Interviewer: What is the target?

Designer: A DUF503 domain-containing protein from an Acidimicrobiia bacterium. The binder is a nanobody.

Interviewer: Here are the sequences, each numbered sequentially, without an antibody numbering scheme.

Target: MDARALEVGLRLSNVHSLKAKRSVVRHVITDLHKAFPHIGIAEVDHQDQWQRATLGLALVAQRPGMLDRVTQEITRFLDRRPDVELLSIAAAYLDPEA

Starting nanobody: QVQLVESGGGLVQAGGSLRLSCAASGFGNSIITMRWYRQAPGKEREWVAAIYVADGETYYADSVKGRFTISRDNAKNTVYLQMNSLKPEDTAVYYCNVLARPSATLIRGYWGQGTQVTVSA

The two are predicted to dock like this:
Amino acid sequence: MDARALEVGLRLSNVHSLKAKRSVVRHVITDLHKAFPHIGIAEVDHQDQWQRATLGLALVAQRPGMLDRVTQEITRFLDRRPDVELLSIAAAYLDPEA
Amino acid sequence: QVQLVESGGGLVQAGGSLRLSCAASGFGNSIITMRWYRQAPGKEREWVAAIYVADGETYYADSVKGRFTISRDNAKNTVYLQMNSLKPEDTAVYYCNVLARPSATLIRGYWGQGTQVTVSA
């Protein structure tokens, strides 16, 4: 079993209030859960900024190659959305046997 | 180090065409996605198109779908934006952006300096 945490940095276009930001972020999280039903997702930073959001994602797989594939699919899913700009993804790996 | 250089911008009349280029150097095989954004005067930057390096799949904003084509030269890390049927509302600075993996634990976006496209009525 292998696990990975992703810190995903986003910029939100055309958002001018915290209420509008929460709506966009909720939709992004909902769509991520639909596409990747087995990942954990939370907003983990920039909660008070209109045009920024940081998502924390938790992935688990049987092999590191699967984690790489799922990470690539998540990247592509976010990167093609017009409502967010993908700024960065930083990964932390957990190897239970290390 | 890494560098993105846009070219091909200019002045064109409505209905005309332009082809933008962005040469990416210093990235090696680390590029995941090559993208175009634009920023019109007084507006926020908006996404226009993307091409995914691994399989060449392309994506477009609704406002340009059917008129713009993104493509890539596999050998040179160069991305193109063919812009047809241009409208005055396409007037903007166009930015090349590259999403890349500089290390095993990081994916990051990189920006070019921009190239001006002006579409006259």

Where is the site?

Designer: It spans a target helix carrying Arg76, Asp79 and Arg80, a strand running on from Glu85, and nearby loops. The nanobody's CDR1 and CDR2 face the helix, while CDR3 pairs with the strand through backbone hydrogen bonds. All structures and binding effects here are model predictions, not experimental findings.

Interviewer: Call the best design so far the parent, with all mutations in the nanobody. Can the Leu106→Arg variant out-bind the parent?

Designer: No, it is predicted to fall far short. Leu106 in CDR3 rests against the target's Ala90, and with arginine no reliable binding mode emerges. A long, charged side chain probably suits that small nonpolar surface poorly.

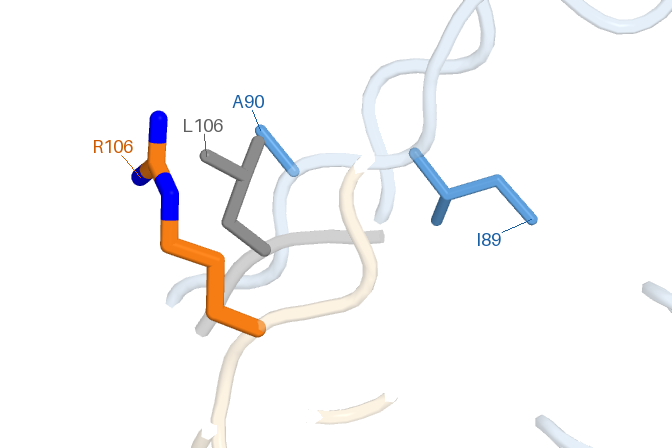
Leu106→Arg near Ile89 and Ala90, with the old side chain gray, the new one orange and target residues blue. Each close-up shows one of several predicted models, with close polar atoms joined by dashes; the description keeps to bonds found in a majority of the models.

Interviewer: Is the binder improved by Arg35→Lys?

Designer: It appears so in the model. Arg35 in CDR1 forms a salt bridge with the target's Asp79. Lysine keeps that bridge and adds a hydrogen bond to the aspartate's backbone, while the binder's Thr105 gains contact with target Ala91. The compact amine may fit better than arginine's broad tip. This variant becomes the parent.

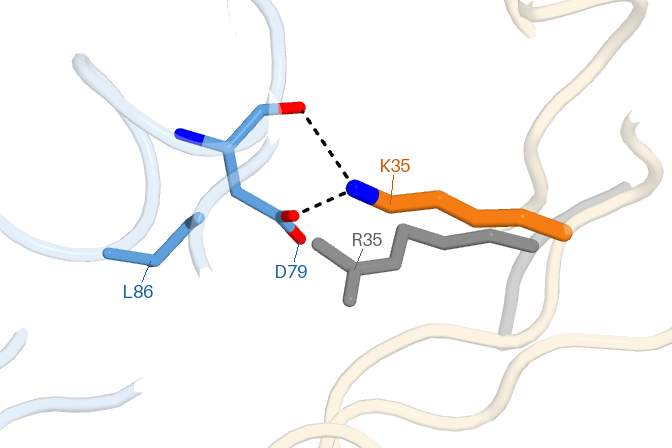
Arg35→Lys with the target's Asp79 and Leu86.

Interviewer: Explain what Tyr52→Trp + Thr105→Asp does to binding.

Designer: It leaves predicted binding about unchanged. In CDR2, tryptophan keeps tyrosine's contact with target Arg76 but loses the packing on Asp79 and a hydrogen bond to Arg80's backbone. In CDR3, aspartate preserves the backbone bond to target Ala91 and hydrogen-bonds to Tyr93, where threonine packs. Neither mutation is kept.

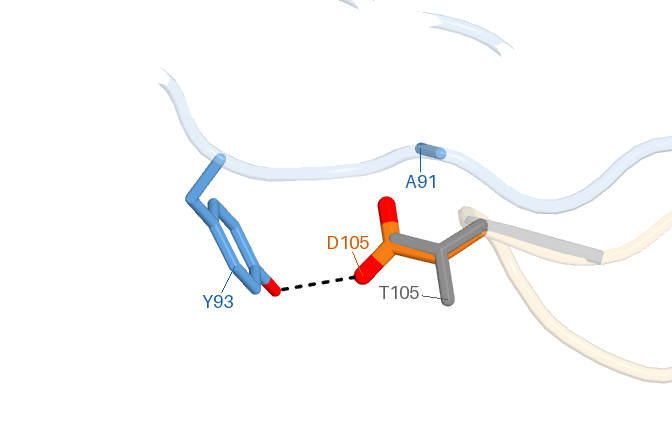
Thr105→Asp with the target's Ala91 and Tyr93.

Interviewer: Is complex formation favoured or disfavoured by Gly109→Glu?

Designer: Strongly disfavoured, by prediction. Gly109 in CDR3 pairs with the backbone of target Leu87, and the variant has no dependable placement. Added bulk and a negative charge near the target's Glu85 could be responsible in this parent.

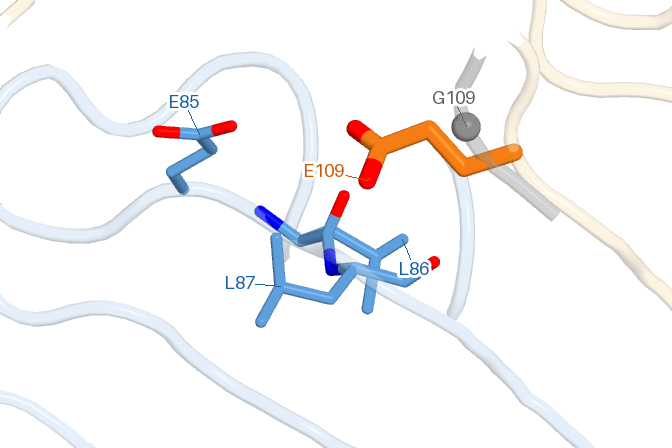
Gly109→Glu with the target's Glu85, Leu86 and Leu87.

Interviewer: Briefly: Tyr52→Trp alone and binding?

Designer: No appreciable predicted effect. The larger ring lies against the target's Gln72, Thr75 and Arg76, giving up tyrosine's contacts with Asp79 and Arg80. Wider coverage of the helix may just offset the lost hydrogen bond. The parent stays.

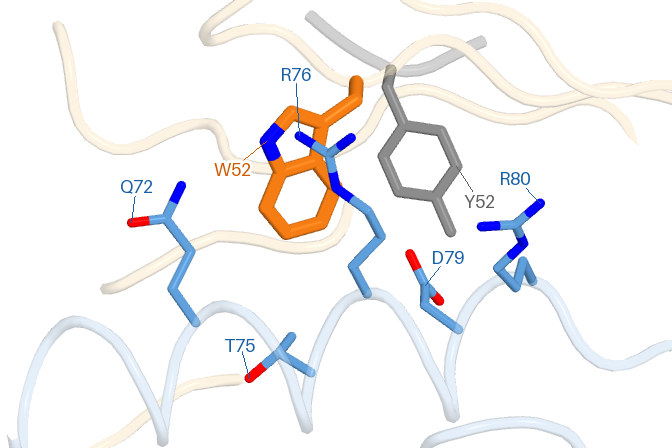
Tyr52→Trp with the target's Gln72, Thr75, Arg76, Asp79 and Arg80.

Interviewer: Consider Tyr52→Gln. Does it raise, lower or preserve binding?

Designer: It is expected to preserve it. Glutamine also loses the contacts with target Asp79 and Arg80, but it both touches Arg76 and hydrogen-bonds to it. An aromatic ring therefore seems dispensable in this parent, though the swap earns nothing.

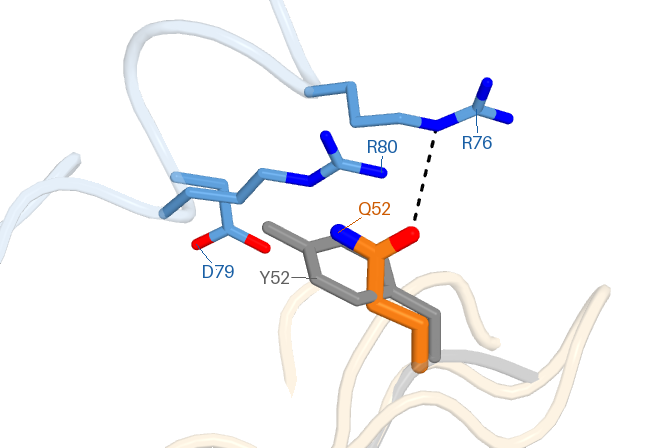
Tyr52→Gln with the target's Arg76, Asp79 and Arg80.

Interviewer: Can the Thr105→Met variant out-bind the parent?

Designer: No, the prediction is a tie. Methionine retains the backbone bond to target Ala91 and the packing on Ala91 and Tyr93, and also reaches Ala92. Threonine, aspartate and methionine all keep that bond, suggesting the main chain matters most here. Threonine stays.

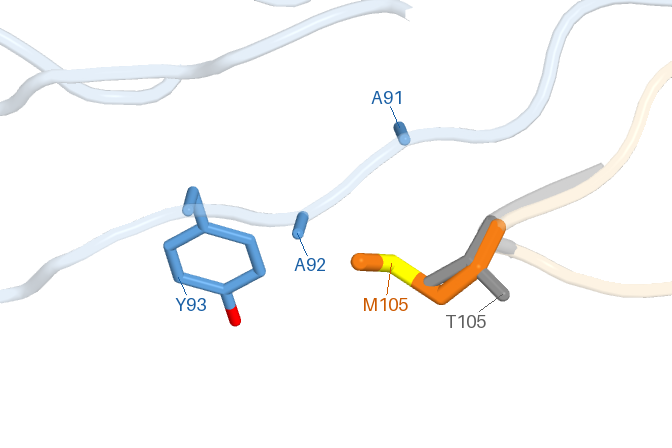
Thr105→Met with the target's Ala91, Ala92 and Tyr93.

Interviewer: Is the binder improved by Tyr52→Trp + Gly109→Glu?

Designer: It appears so; modelled binding strengthens. Trp52 lies on the target's Thr75 and Arg76. Glu109 keeps glycine's backbone bond to target Leu87 and adds packing against Leu87 and Glu85, despite the latter's like charge. The binder's Thr105 and Ile107 lose packing on Ala91 and Thr75, respectively.

Alone, one mutation is neutral and the other very harmful, so the gain belongs to the pair. The contacts do not explain that cooperation. Both are carried forward.

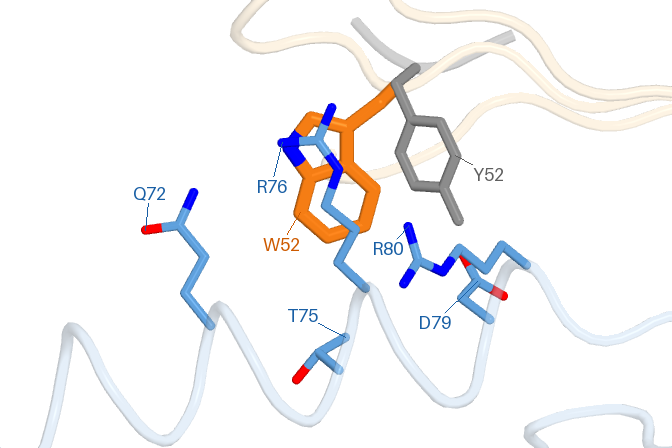
Tyr52→Trp in the double variant, with the target's Thr75, Arg76, Asp79 and Arg80.

Interviewer: Explain what Gly56→Asp does to binding.

Designer: Computed binding hardly moves. Neither residue at this CDR2 position makes lasting contact with the target, so the new charge has no evident partner. The binder's Lys35 loses some packing on target Asp79 at no apparent cost. Glycine stays.

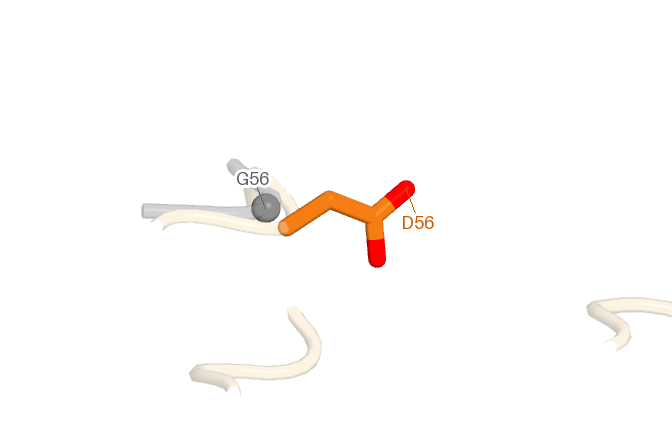
Gly56→Asp, with no target residue close enough to draw.

Interviewer: Is complex formation favoured or disfavoured by Asp55→Ser + Ala104→Phe?

Designer: Heavily disfavoured in the model, which finds no convincing complex. In the parent, Asp55 in CDR2 forms a salt bridge with target Arg76, and the backbone of Ala104 in CDR3 hydrogen-bonds to Tyr93. Serine removes a matching charge and phenylalanine adds bulk. Either or both could be at fault.

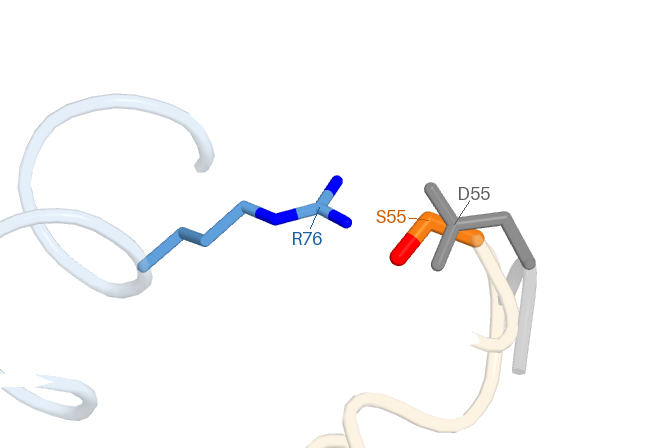
Asp55→Ser overlaid on the parent's pose, with the target's Arg76.

Interviewer: Briefly: Tyr59→Ala and binding?

Designer: Essentially no effect is predicted. Tyr59 in CDR2 leans on target Arg80, and alanine loses that contact. The binder's Trp52 now packs on Arg80 while Asp55 and Glu57 form salt bridges with it, although a few contacts elsewhere lapse. Neighbours apparently compensate for the missing ring. The parent is unchanged.

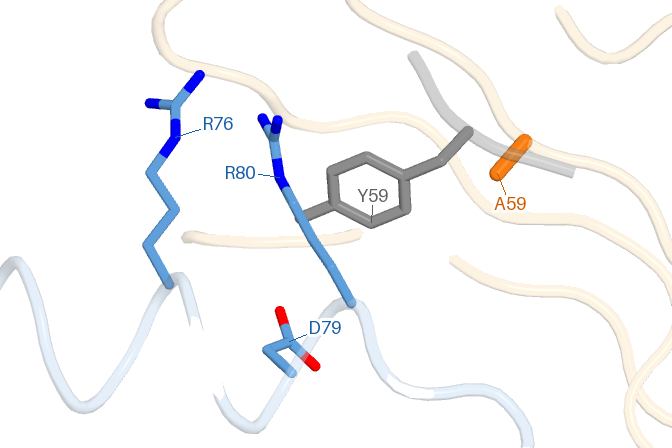
Tyr59→Ala with the target's Arg76, Asp79 and Arg80.

Interviewer: Consider Trp52→His. Does it raise, lower or preserve binding?

Designer: It lowers predicted binding sharply. Tryptophan covers the target's Thr75 and Arg76, whereas histidine yields no trustworthy arrangement. Size alone is an unlikely explanation, since glutamine is tolerated in the earlier parent. With Glu109 present, the design may depend on tryptophan, which would also fit the poor result for Glu109 alongside Tyr52.

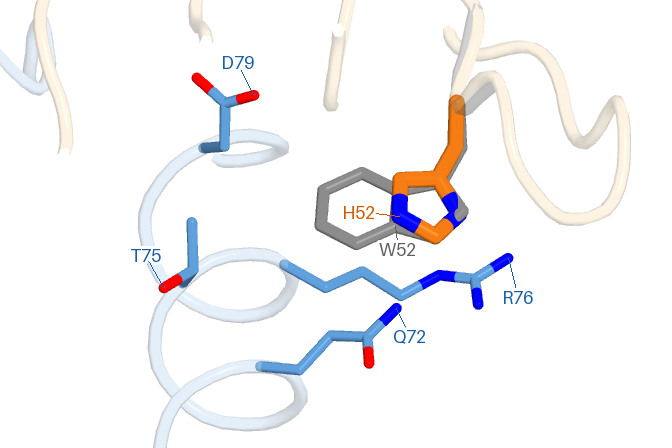
Trp52→His overlaid on the parent's pose, with the target's Gln72, Thr75, Arg76 and Asp79.

Interviewer: Can the Tyr59→Phe + Ile107→Asn variant out-bind the parent?

Designer: No, it is computed to be far weaker, with no well-defined complex. Phenylalanine removes the hydroxyl from the ring beside target Arg80. Asparagine puts a polar group where Ile107 in CDR3 packs on target Ile89 and pairs with its backbone. Since position 59 tolerates alanine, losing isoleucine is the likelier cause, but no variant isolates it.

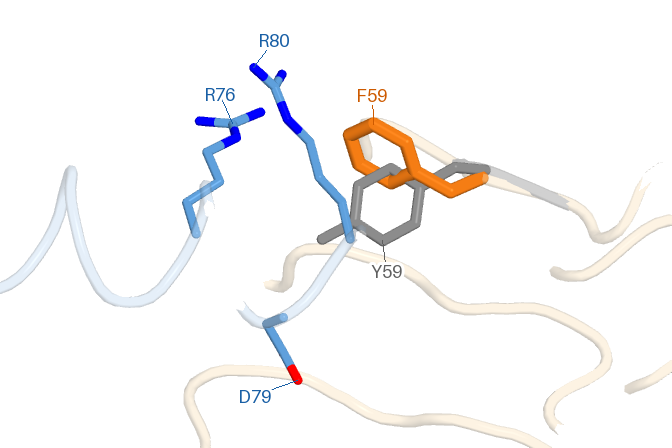
Tyr59→Phe overlaid on the parent's pose, with the target's Arg76, Asp79 and Arg80.

Interviewer: Is the binder improved by Leu99→Tyr?

Designer: It appears not; predicted binding worsens greatly. Leu99 in CDR3 sits against the target's Asp79 and Leu86, where helix meets strand. The tyrosine variant finds no secure placement, perhaps because its long, rigid ring cannot fit that junction.

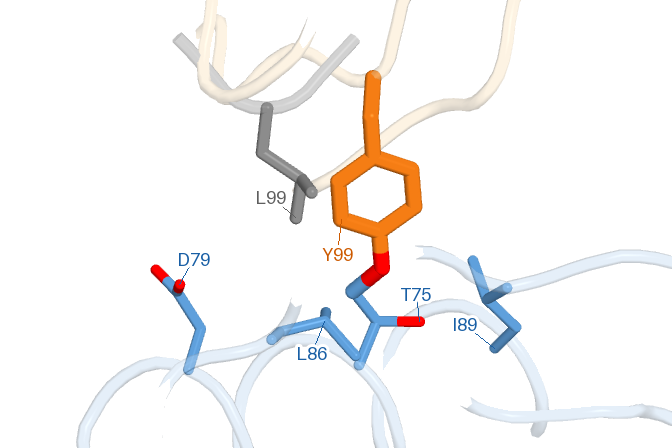
Leu99→Tyr with the target's Thr75, Asp79, Leu86 and Ile89.

Interviewer: Explain what Thr33→Ser does to binding.

Designer: It enhances modelled binding. Thr33 in CDR1 hydrogen-bonds to target Asp79 and packs against it. Serine keeps the bond and sheds the packing. Removing a methyl group may ease crowding around the carboxylate, though the contacts alone do not establish why it helps. Ser33 joins the parent.

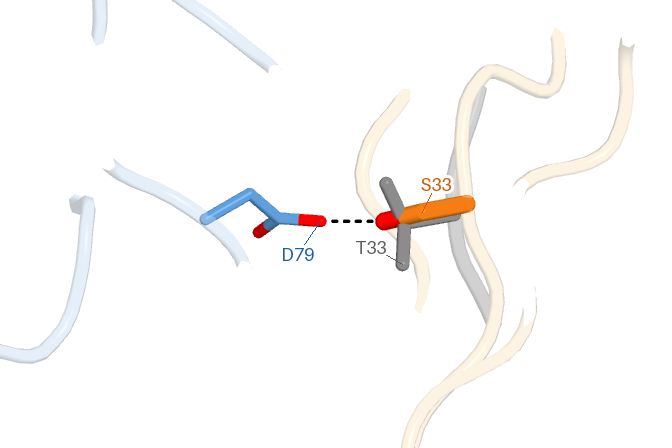
Thr33→Ser with the target's Asp79.

Interviewer: Is complex formation favoured or disfavoured by Leu99→Gln?

Designer: The prediction strongly disfavours it. Leucine's contacts with target Asp79 and Leu86 give way to an uncertain binding mode. Glutamine is similar in size but polar, so the junction probably needs a hydrophobic occupant.

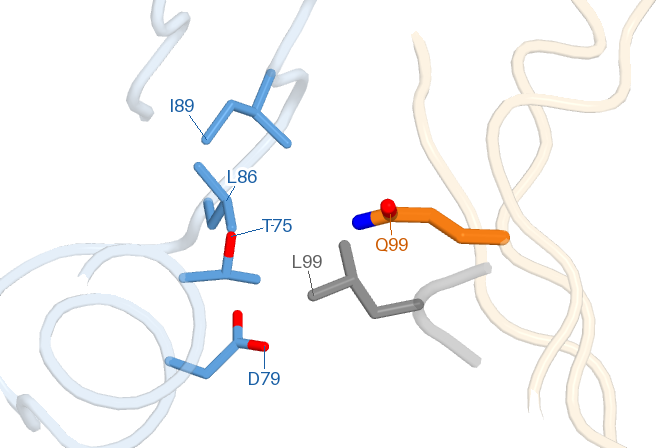
Leu99→Gln with the target's Thr75, Asp79, Leu86 and Ile89.

Interviewer: Briefly: Leu99→Phe and binding?

Designer: It is expected to impair it severely. Phenylalanine keeps contact with target Leu86 and reaches Thr75, Leu87 and Ser88, but leaves Asp79. Touching more residues does not guarantee a better fit: the flat ring seems a poor substitute for leucine's branched shape.

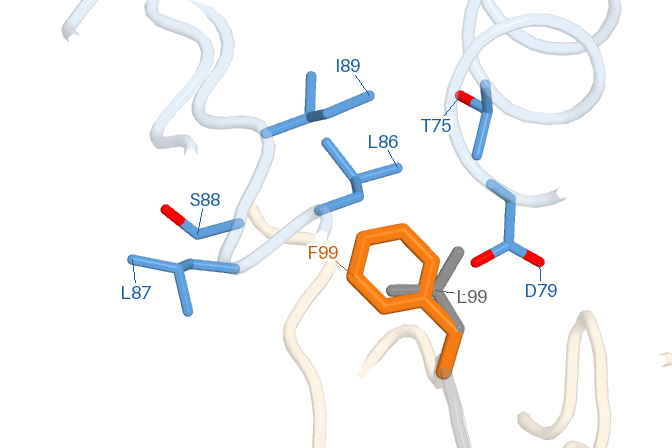
Leu99→Phe with the target's Thr75, Asp79, Leu86, Leu87, Ser88 and Ile89.

Interviewer: Consider Leu99→Pro. Does it raise, lower or preserve binding?

Designer: It lowers computed binding drastically, leaving no credible pose. Proline lacks leucine's reach toward target Asp79 and Leu86, and its constrained backbone may distort the base of CDR3. Leucine stays.

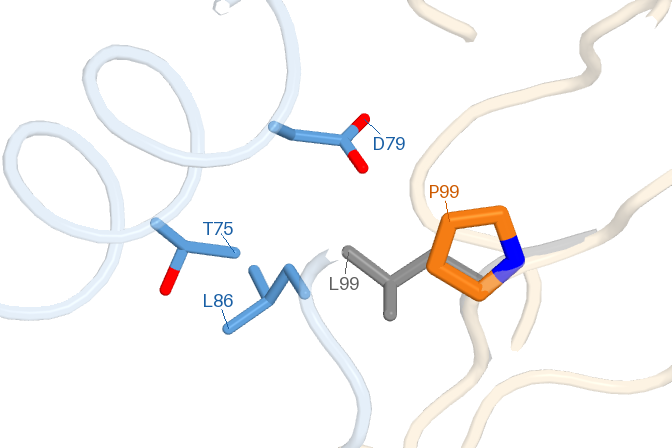
Leu99→Pro overlaid on the parent's pose, with the target's Thr75, Asp79 and Leu86.

Interviewer: Can the Asp55→Glu + Arg101→Gln variant out-bind the parent?

Designer: Yes, it is predicted to. Asp55 forms a salt bridge with target Arg76, while the longer glutamate packs on Arg76 and bridges both it and Arg80. Position 101 in CDR3 has no persistent target contact either way.

Elsewhere, the binder's Lys35 gains a hydrogen bond to Asp79's backbone and Trp47 settles against Arg80 and Arg81, while Trp52 leaves Thr75 and Arg76, and Tyr59 loses a bond to Arg76. Glutamate's reach is a plausible explanation, but removing a positive charge at 101 may also help with this arginine-rich site. Both mutations are kept.

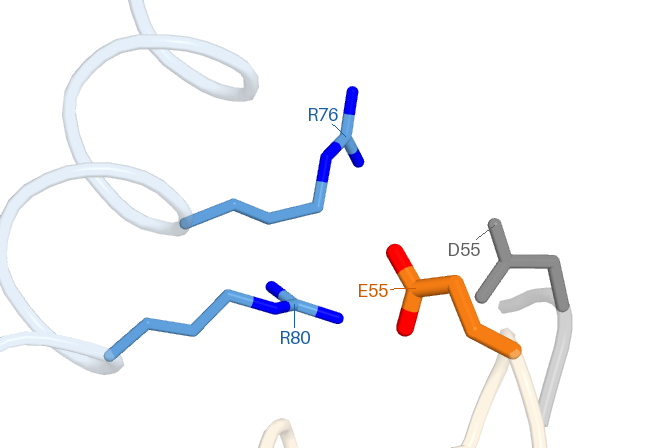
Asp55→Glu with the target's Arg76 and Arg80.

Interviewer: Which design is best overall?

Designer: That one, carrying Thr33→Ser + Arg35→Lys + Tyr52→Trp + Asp55→Glu + Arg101→Gln + Gly109→Glu. It is predicted to bind far better than the start, with a confidently modelled interface.

Its sequence is: QVQLVESGGGLVQAGGSLRLSCAASGFGNSIISMKWYRQAPGKEREWVAAIWVAEGETYYADSVKGRFTISRDNAKNTVYLQMNSLKPEDTAVYYCNVLAQPSATLIREYWGQGTQVTVSA

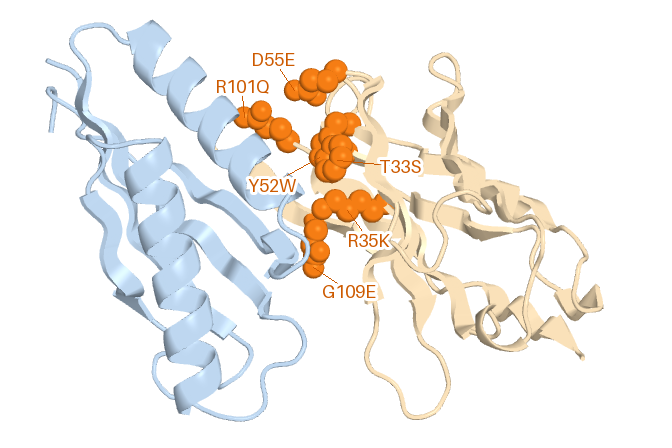
The whole final complex, with the target pale blue, the binder pale orange and side chains that differ from the start as orange spheres.

Interviewer: What does this target want from a binder?

Designer: On the helix, the predictions favour a small hydroxyl at binder position 33 and lysine at 35, both engaging target Asp79. Acidic residues at 55 and 57 complement Arg76 and Arg80. Between helix and strand, they favour leucine at 99 over every replacement tried.

Along the strand, they favour CDR3 backbone pairing from 105, 107 and 109 to the target's Ala91, Ile89 and Leu87, with nonpolar side chains at 106 and probably 107. Glu109 is favoured only alongside Trp52. In the final model, Glu109 forms a salt bridge with target Arg11, and Trp52 meets Asp79 and Arg80. The binder's framework contributes too: Glu44 bonds to Asn14 and His16, Arg45 and Trp111 engage Glu85, and Trp47 covers Arg80 through Pro82.

Binder positions 56, 59 and 105 appear to allow some side-chain change. The predictions argue against arginine at 106, against aromatic, polar or proline replacements at 99, and against histidine at 52 when Glu109 is present. They also caution against discarding a mutation on its solo result, since a partner can reverse its effect.